# Antibody mutations at a helical site on Cas2

An arginine near the end of a helix is the most distinctive residue of this site, lying within reach of both chains of the starting antibody Fv. The target is the CRISPR-associated endoribonuclease Cas2 from Clostridia incertae sedis. All structures and binding effects described here are computed, and none is measured.

Target sequence: MLLVVTYDVNTADPGGAQRLRQVAKLCERYGARVQNSVFEVMVDAAQLTVLKSELQRTMDPEKDSIRFYRLGNHYQNKIDTLGRSAKVEAGQPLIL

Starting Fv: VH: QVQLQESGPGLVAPSQSLSITCTVSGFSLTSYGINWVRQPPGKGLEWLGMIAGENIILYNSALKSRLSISKDNSKSQVFLKMNSLHTDDTARYYCARDTPRSLDYWGQGTTVTVSS VL: DIVLTQSPASLSASVGETVTITCRASGNVDDVLAWYQQKQGKSPQLLVYYADNLDDGVPSRFSGSGSGTQYSLKINSLQPDDFGSYYCQHADSGTVTFGGGTKLEIK

Backbone model:
Amino acid sequence: MLLVVTYDVNTADPGGAQRLRQVAKLCERYGARVQNSVFEVMVDAAQLTVLKSELQRTMDPEKDSIRFYRLGNHYQNKIDTLGRSAKVEAGQPLIL
Amino acid sequence: QVQLQESGPGLVAPSQSLSITCTVSGFSLTSYGINWVRQPPGKGLEWLGMIAGENIILYNSALKSRLSISKDNSKSQVFLKMNSLHTDDTARYYCARDTPRSLDYWGQGTTVTVSS
Amino acid sequence: DIVLTQSPASLSASVGETVTITCRASGNVDDVLAWYQQKQGKSPQLLVYYADNLDDGVPSRFSGSGSGTQYSLKINSLQPDDFGSYYCQHADSGTVTFGGGTKLEIK
């Protein structure tokens, strides 16, 4: 299933840029970074459990927040875009 | 103010079970994970496991068959149970808050002695 | 699983000296490394997180550094209160791992 993961972090705070880098690495294991703090990931239930565990151990729950938007398996008509391409990195493209 | 406090039995006989309660205050167990760590006398730190979020429980693989971690978010309590105790399970047992990728607040620990 | 090897296992130094403790990881831990101080008879206390960020209230004479597999904790101008054991720690998706510890004693 496809998820959109959004991460609200202030990278000027101590550890903030490091936390964003680690969140990005975790999400990029299963998908792509489509904007600076927005990720599209393809996971099953077990992978989602692991990803949530890793994200919770990486974020600062007093300063940061993470949102998960579950688009499911039939997500093609649920994503509209404007402006430059949503595909930010070319290495391992996620289903767009 | 963040605080963690362990409460355990003190002395336990071999082959019996150990139960320790970690009571937390100043933060929510829905926002932070809790790790269990023990330290045998004169030795280093050994991670036992953690509980986080809605249903995330991880165990030290060497001890997994004897461990059970659970929590009650509404009571701000985390529970460690260890079965089939040996004398080398004698240690100080700590609970510690997990975030971010470190253990930022620790309880004072509770000593458990496994002896007949 | 990542193994953390600390060196030295023990260290003697005088007040006012600068000491450095090292932590080697068996694989790249990508700056996900913390340092703890444990004074005799007390609980561990977080000193450094993400390799080089000091926890709140930690004196600036403590500093962390390193990358990849090699990390260090430096204590400038050693104080009498700095006695105890120091541990490095890494956490990944499935485990938390501690180094074996370094005992710091005054000469």

Numbering is sequential along each chain rather than by an antibody scheme. Binder residues are marked heavy or light, and unmarked residues, such as that arginine, R57, belong to the target. Each trial is compared with the parent, the best design up to that point.

## 1. Heavy Y32L + heavy G33P

In CDR-H1, heavy Y32 rests against P61 and E62 and hydrogen-bonds to E62, while heavy G33 has no consistent contact. With leucine and proline in their places, the design ranks far lower and cannot be placed reliably on the target. Leucine lacks the ring and hydroxyl, and proline may strain the loop; either could be responsible.

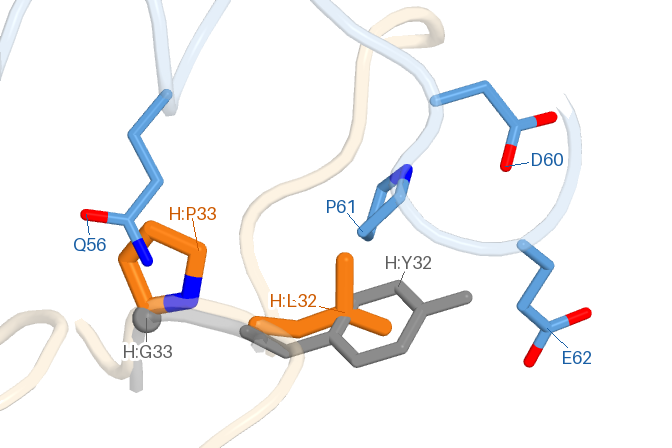
Heavy Y32L + heavy G33P near Q56, D60, P61 and E62, with old side chains gray, new ones orange and target residues blue. The close-ups each come from a single predicted structure, whose polar contacts are dashed; some don't hold up in repeat predictions, and the text doesn't count them.

## 2. Heavy Y32L + light V96G

The same tyrosine replacement is paired with removal of the light V96 side chain, which grazes R57 from CDR-L3. This combination comes out far behind in the prediction, again without a dependable binding mode. The shared mutation suggests that heavy Y32 matters, although neither trial isolates it.

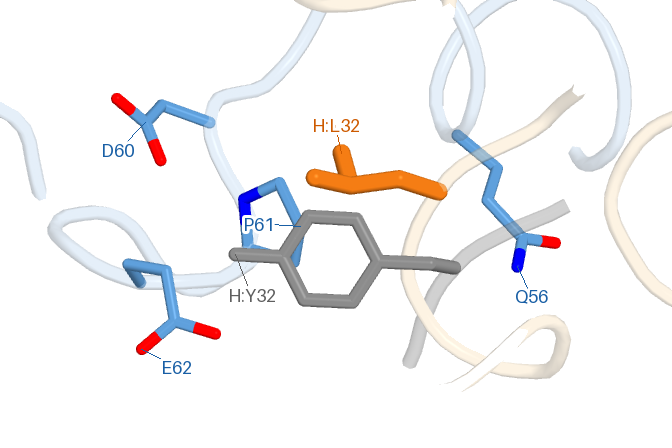
Heavy Y32L near Q56, D60, P61 and E62.

## 3. Heavy S31H

Heavy S31, which only brushes Q56 and P61, becomes histidine. Predicted affinity is essentially unchanged. The imidazole makes the same marginal contacts, so there appears to be room for a larger side chain but little for this one to gain.

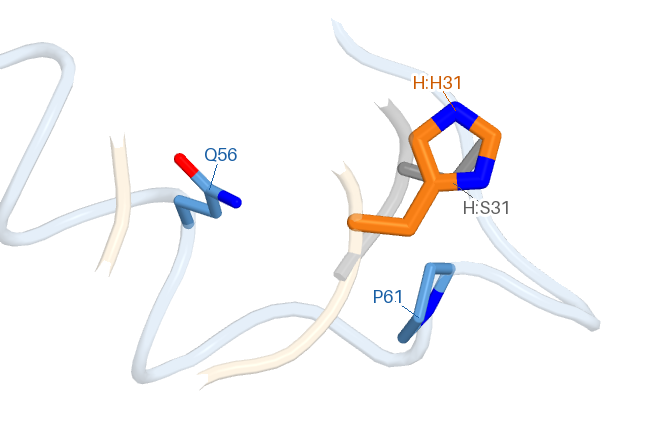
Heavy S31H beside Q56 and P61.

## 4. Heavy R101Y + light D30L

Heavy R101 in CDR-H3 shares a backbone hydrogen bond with R57 and also bonds to T58. Light D30 in CDR-L1 hydrogen-bonds to Q22 and forms a salt bridge with K25. Replacing them with tyrosine and leucine is computed to be highly unfavorable. No reliable complex emerges, plausibly because both chains lose a charged anchor at once.

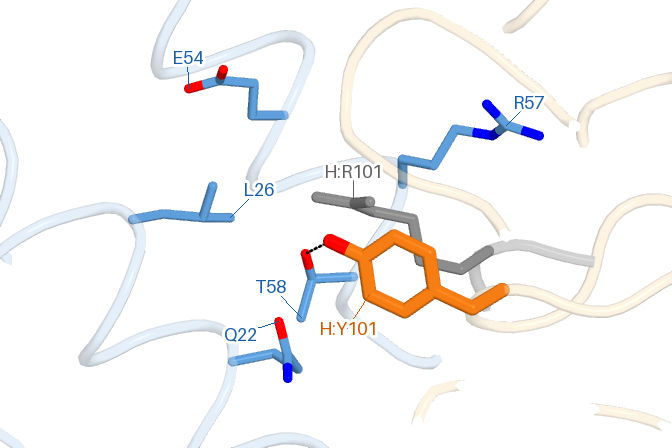
Heavy R101Y among Q22, L26, E54, R57 and T58.

## 5. Light Y49F

This mutation removes the hydroxyl from a framework tyrosine in faint contact with P14. The design ranks level with the parent. Phenylalanine settles against P14, a reasonable nonpolar pairing, but neither that contact nor the hydroxyl seems to contribute much.

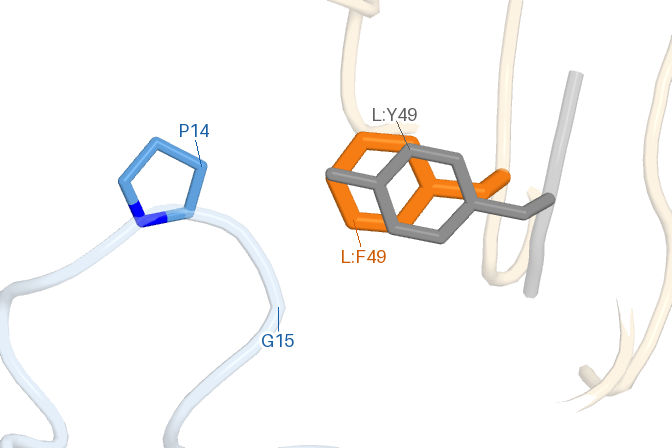
Light Y49F beside P14 and G15.

## 6. Heavy R101S + light D30S

Serine now replaces both heavy R101, the partner of R57 and T58, and light D30, the partner of Q22 and K25. Predicted affinity is far lower, and the model finds no convincing placement. Since small polar residues fare as poorly as the hydrophobic pair of trial 4, the likelier cause is loss of the original side chains rather than crowding.

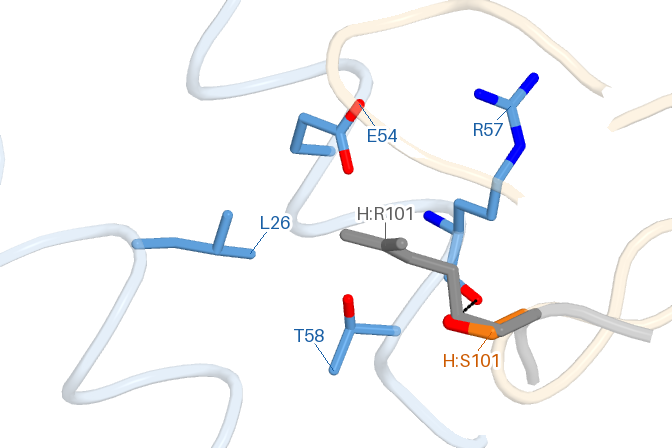
Heavy R101S near L26, E54, R57 and T58.

## 7. Heavy S31T + light N53T

Threonine replaces two peripheral residues: heavy S31, grazing Q56 and P61, and light N53 in CDR-L2, grazing P14, G15 and Q18. The pair comes out ahead in the prediction and becomes the parent.

Heavy T31 makes a backbone hydrogen bond with Q56 and lies against P61, while light T53 meets G15. Light Y50 gains a bond to the T58 backbone, though the heavy Y32–E62 and light S93–E54 bonds lapse and heavy R101 sits near the like charge of R57. Compact, branched side chains may fit these shallow surfaces better, but the credit cannot be divided.

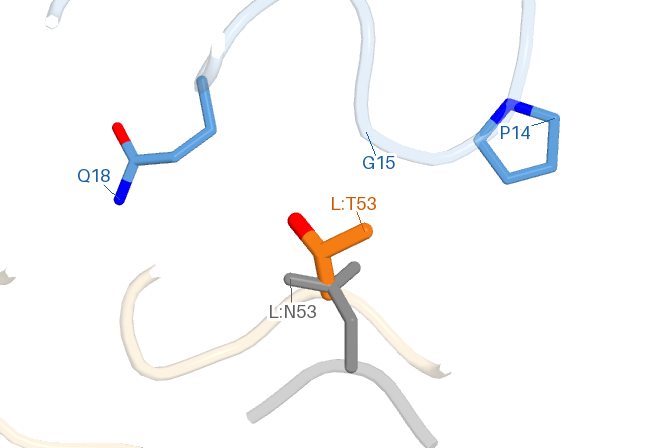
Light N53T beside P14, G15 and Q18.

## 8. Light D31S + light S93Q

Light D31 forms a salt bridge with R21 and a hydrogen bond with Q18, whereas light S93 only skims E54 and R57. With serine and glutamine, respectively, the design ranks lower. Light Q93 reaches R29 and E54, but light S31 keeps just a trace of contact with Q18, and heavy T30 and heavy T31 lose their bonds to Q56. The lost charge pair may outweigh the added reach.

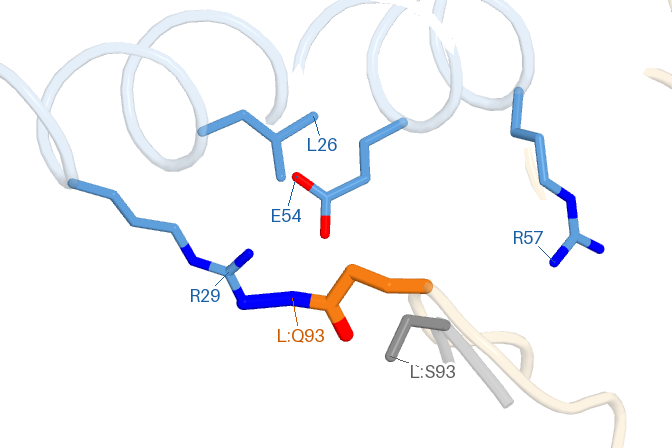
Light S93Q among L26, R29, E54 and R57.

## 9. Light D30Y + light D56R

Tyrosine replaces light D30, which in this parent pairs with both R21 and K25. Arginine replaces light D56, the CDR-L2 partner of K63. The change is computed to be strongly unfavorable, leaving no trustworthy complex to inspect. Removing acids opposite basic residues, and reversing one charge, probably spoils the electrostatic match.

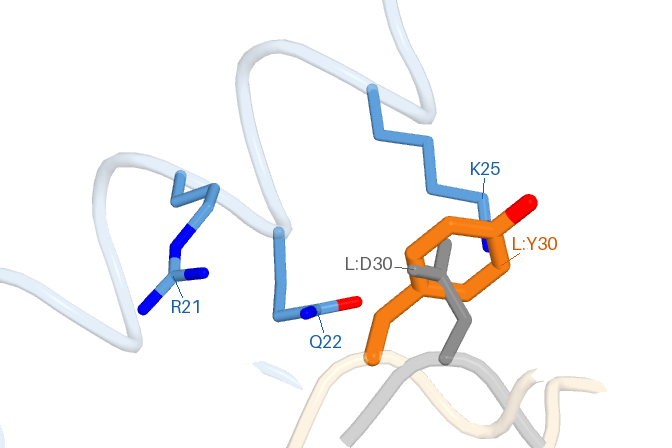
Light D30Y facing R21, Q22 and K25.

## 10. Heavy T31A + light D31S

Alanine replaces heavy T31, which touches Q56 and P61, and serine again replaces light D31, which engages Q18 and R21. Predicted affinity is lower. Heavy A31 keeps the backbone bond to Q56 but loses P61, and the R21 salt bridge disappears. Together with trial 8, this points toward a role for light D31, though the lost threonine may also count.

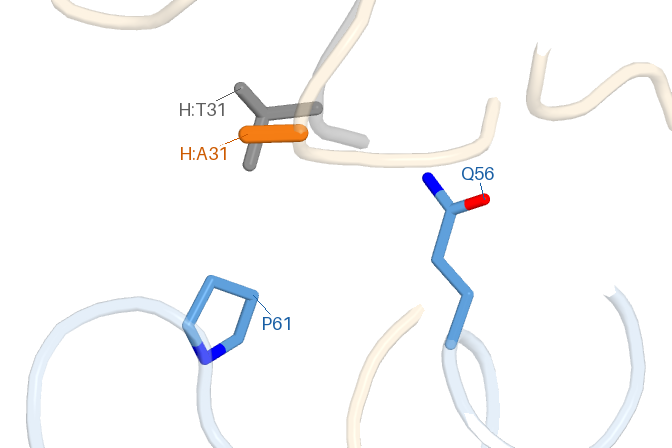
Heavy T31A beside Q56 and P61.

## 11. Light D56H + light G94Y

Histidine replaces light D56, the salt-bridge partner of K63, and tyrosine replaces light G94, a CDR-L3 residue with no lasting target contact. The design ranks higher, and both mutations are carried forward.

Neither new side chain engages the target consistently, so their contacts do not explain the gain. Light S93 recovers its hydrogen bond to E54, perhaps because replacing the neighboring glycine restrains the loop. The K63 bridge appears dispensable, which shifts suspicion in trial 9 toward light D30Y or the introduced arginine.

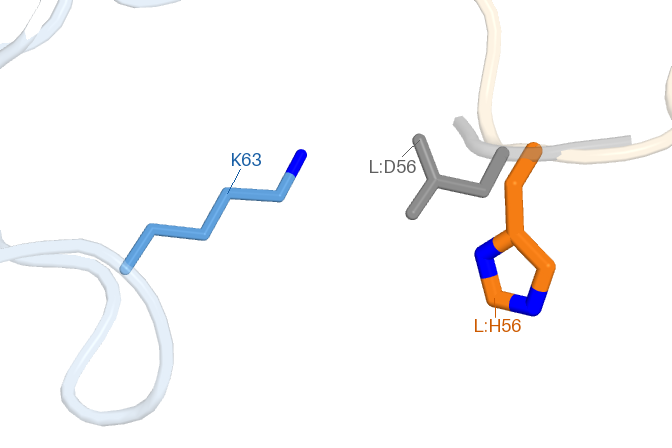
Light D56H near K63.

## 12. Light Y94W

Light Y94, which stays clear of the target, is enlarged to tryptophan. The effect is computed to be neutral, and tyrosine is kept. Tryptophan finds no partner either, consistent with a position where the type of aromatic ring matters little.

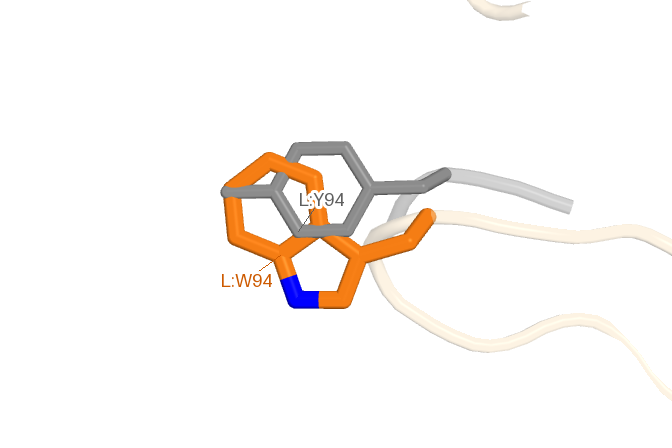
Light Y94W, with no target residue near enough to be drawn.

## 13. Heavy I56F + light S93F

Phenylalanine replaces heavy I56, which lies against S53 from CDR-H2, and light S93, which hydrogen-bonds to E54 and, through backbone, to R57. The pair comes out behind in the prediction. Heavy F56 still meets S53, and light F93 contacts L26 and E54 without the serine's bonds. Heavy R101 also loses its bond to the E54 backbone. As in trial 8, a larger residue at light position 93 adds contact without evident benefit, possibly by disturbing this polar cluster.

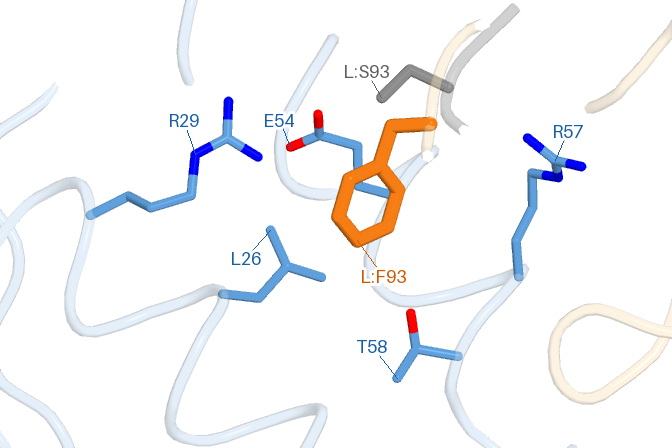
Light S93F among L26, R29, E54, R57 and T58.

## 14. Heavy T30N + heavy R101Q

Asparagine replaces heavy T30, in slight contact with Q56. Glutamine replaces heavy R101, which here forms a salt bridge with E54 and hydrogen-bonds to T58 and the backbones of E54 and R57. The design ranks lower. Heavy N30 loses touch with the target, heavy Q101 retains only the R57 backbone bond, and heavy T99 releases M59 and P61. Glutamine lacks arginine's charge and reach, a likely cost in keeping with trials 4 and 6.

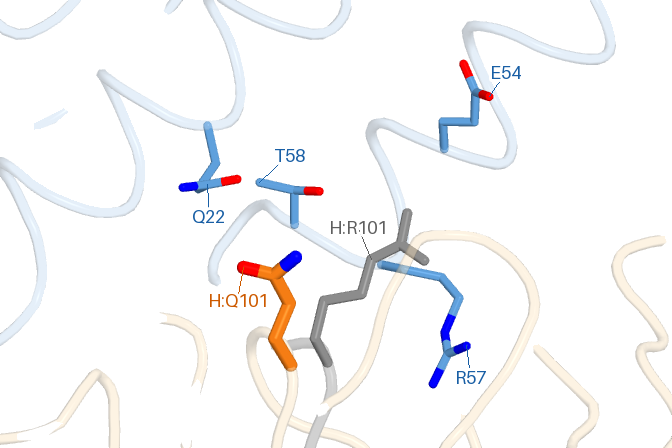
Heavy R101Q near Q22, E54, R57 and T58.

## 15. Heavy P100T

Heavy P100 in CDR-H3, only loosely touching R19, R57, T58 and M59, becomes threonine. Predicted affinity is higher, and this design becomes the parent. Heavy T100 forms a backbone-to-backbone hydrogen bond with R57 and rests against D60, while heavy T99 gives up its contact with P61. Proline has no amide hydrogen and restricts the main chain, so its replacement probably lets the loop pair more closely with the target backbone.

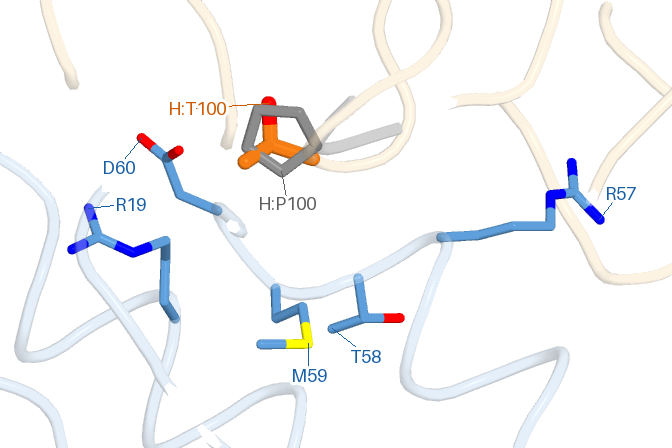
Heavy P100T beside R19, R57, T58, M59 and D60.

## 16. Heavy L58F + light Y50L

Phenylalanine replaces heavy L58, at the fringe of R57. Leucine replaces light Y50, which lies across Q18, R19 and Q22 and hydrogen-bonds to Q18 and the T58 backbone. The combination is computed to be unfavorable. Heavy F58 makes no regular contact, and light L50 keeps Q18 and R19 but loses Q22 and the hydrogen bonds. The heavy R97–E62 salt bridge also goes. Leucine probably cannot span the two target segments as tyrosine does, although its effect is not isolated.

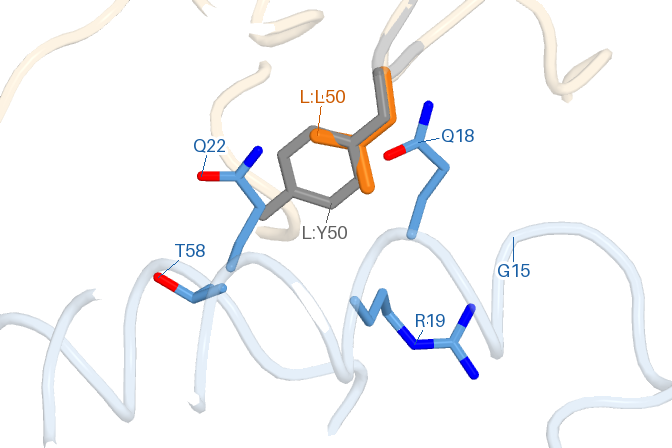
Light Y50L near G15, Q18, R19, Q22 and T58.

## The resulting design and the preferences of the site

The best design is that of trial 15, carrying heavy S31T + heavy P100T + light N53T + light D56H + light G94Y. It ranks far higher than the starting Fv, and its interface is predicted with confidence.

Final Fv: VH: QVQLQESGPGLVAPSQSLSITCTVSGFSLTTYGINWVRQPPGKGLEWLGMIAGENIILYNSALKSRLSISKDNSKSQVFLKMNSLHTDDTARYYCARDTTRSLDYWGQGTTVTVSS VL: DIVLTQSPASLSASVGETVTITCRASGNVDDVLAWYQQKQGKSPQLLVYYADTLDHGVPSRFSGSGSGTQYSLKINSLQPDDFGSYYCQHADSYTVTFGGGTKLEIK

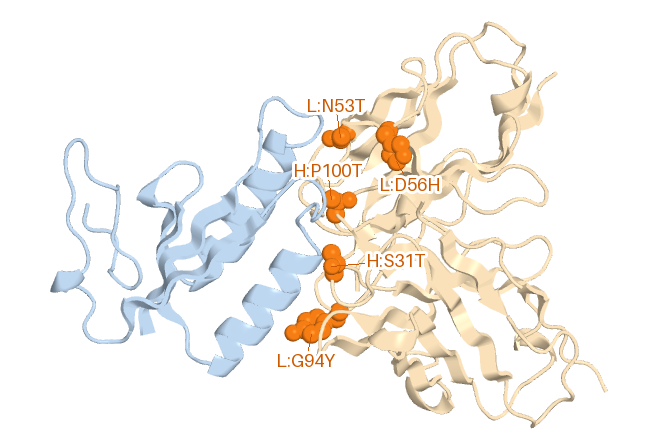
The final complex, with the target pale blue, the binder pale orange and side chains that differ from the start as orange spheres.

At the center, the predictions favor a CDR-H3 that pairs with the R57 backbone, with threonine rather than proline at heavy 100 and arginine at heavy 101 reaching E54 and T58. The basic patch of R21 and K25 appears to want aspartates at light 30 and 31. Tyrosines at heavy 32 and light 50 combine ring contact with hydrogen bonding, the first at P61 and E62 and the second between the Q18 helix and T58. Small hydroxyl residues suit the edges: threonines at heavy 31 and light 53, and serine at light 93.

Most of these preferences rest on paired mutations, and only the gain from heavy P100T is isolated. With that limit, the predictions argue against neutralizing the CDR-L1 acids or heavy R101, exchanging the contact tyrosines for leucine, or adding bulk at light 93.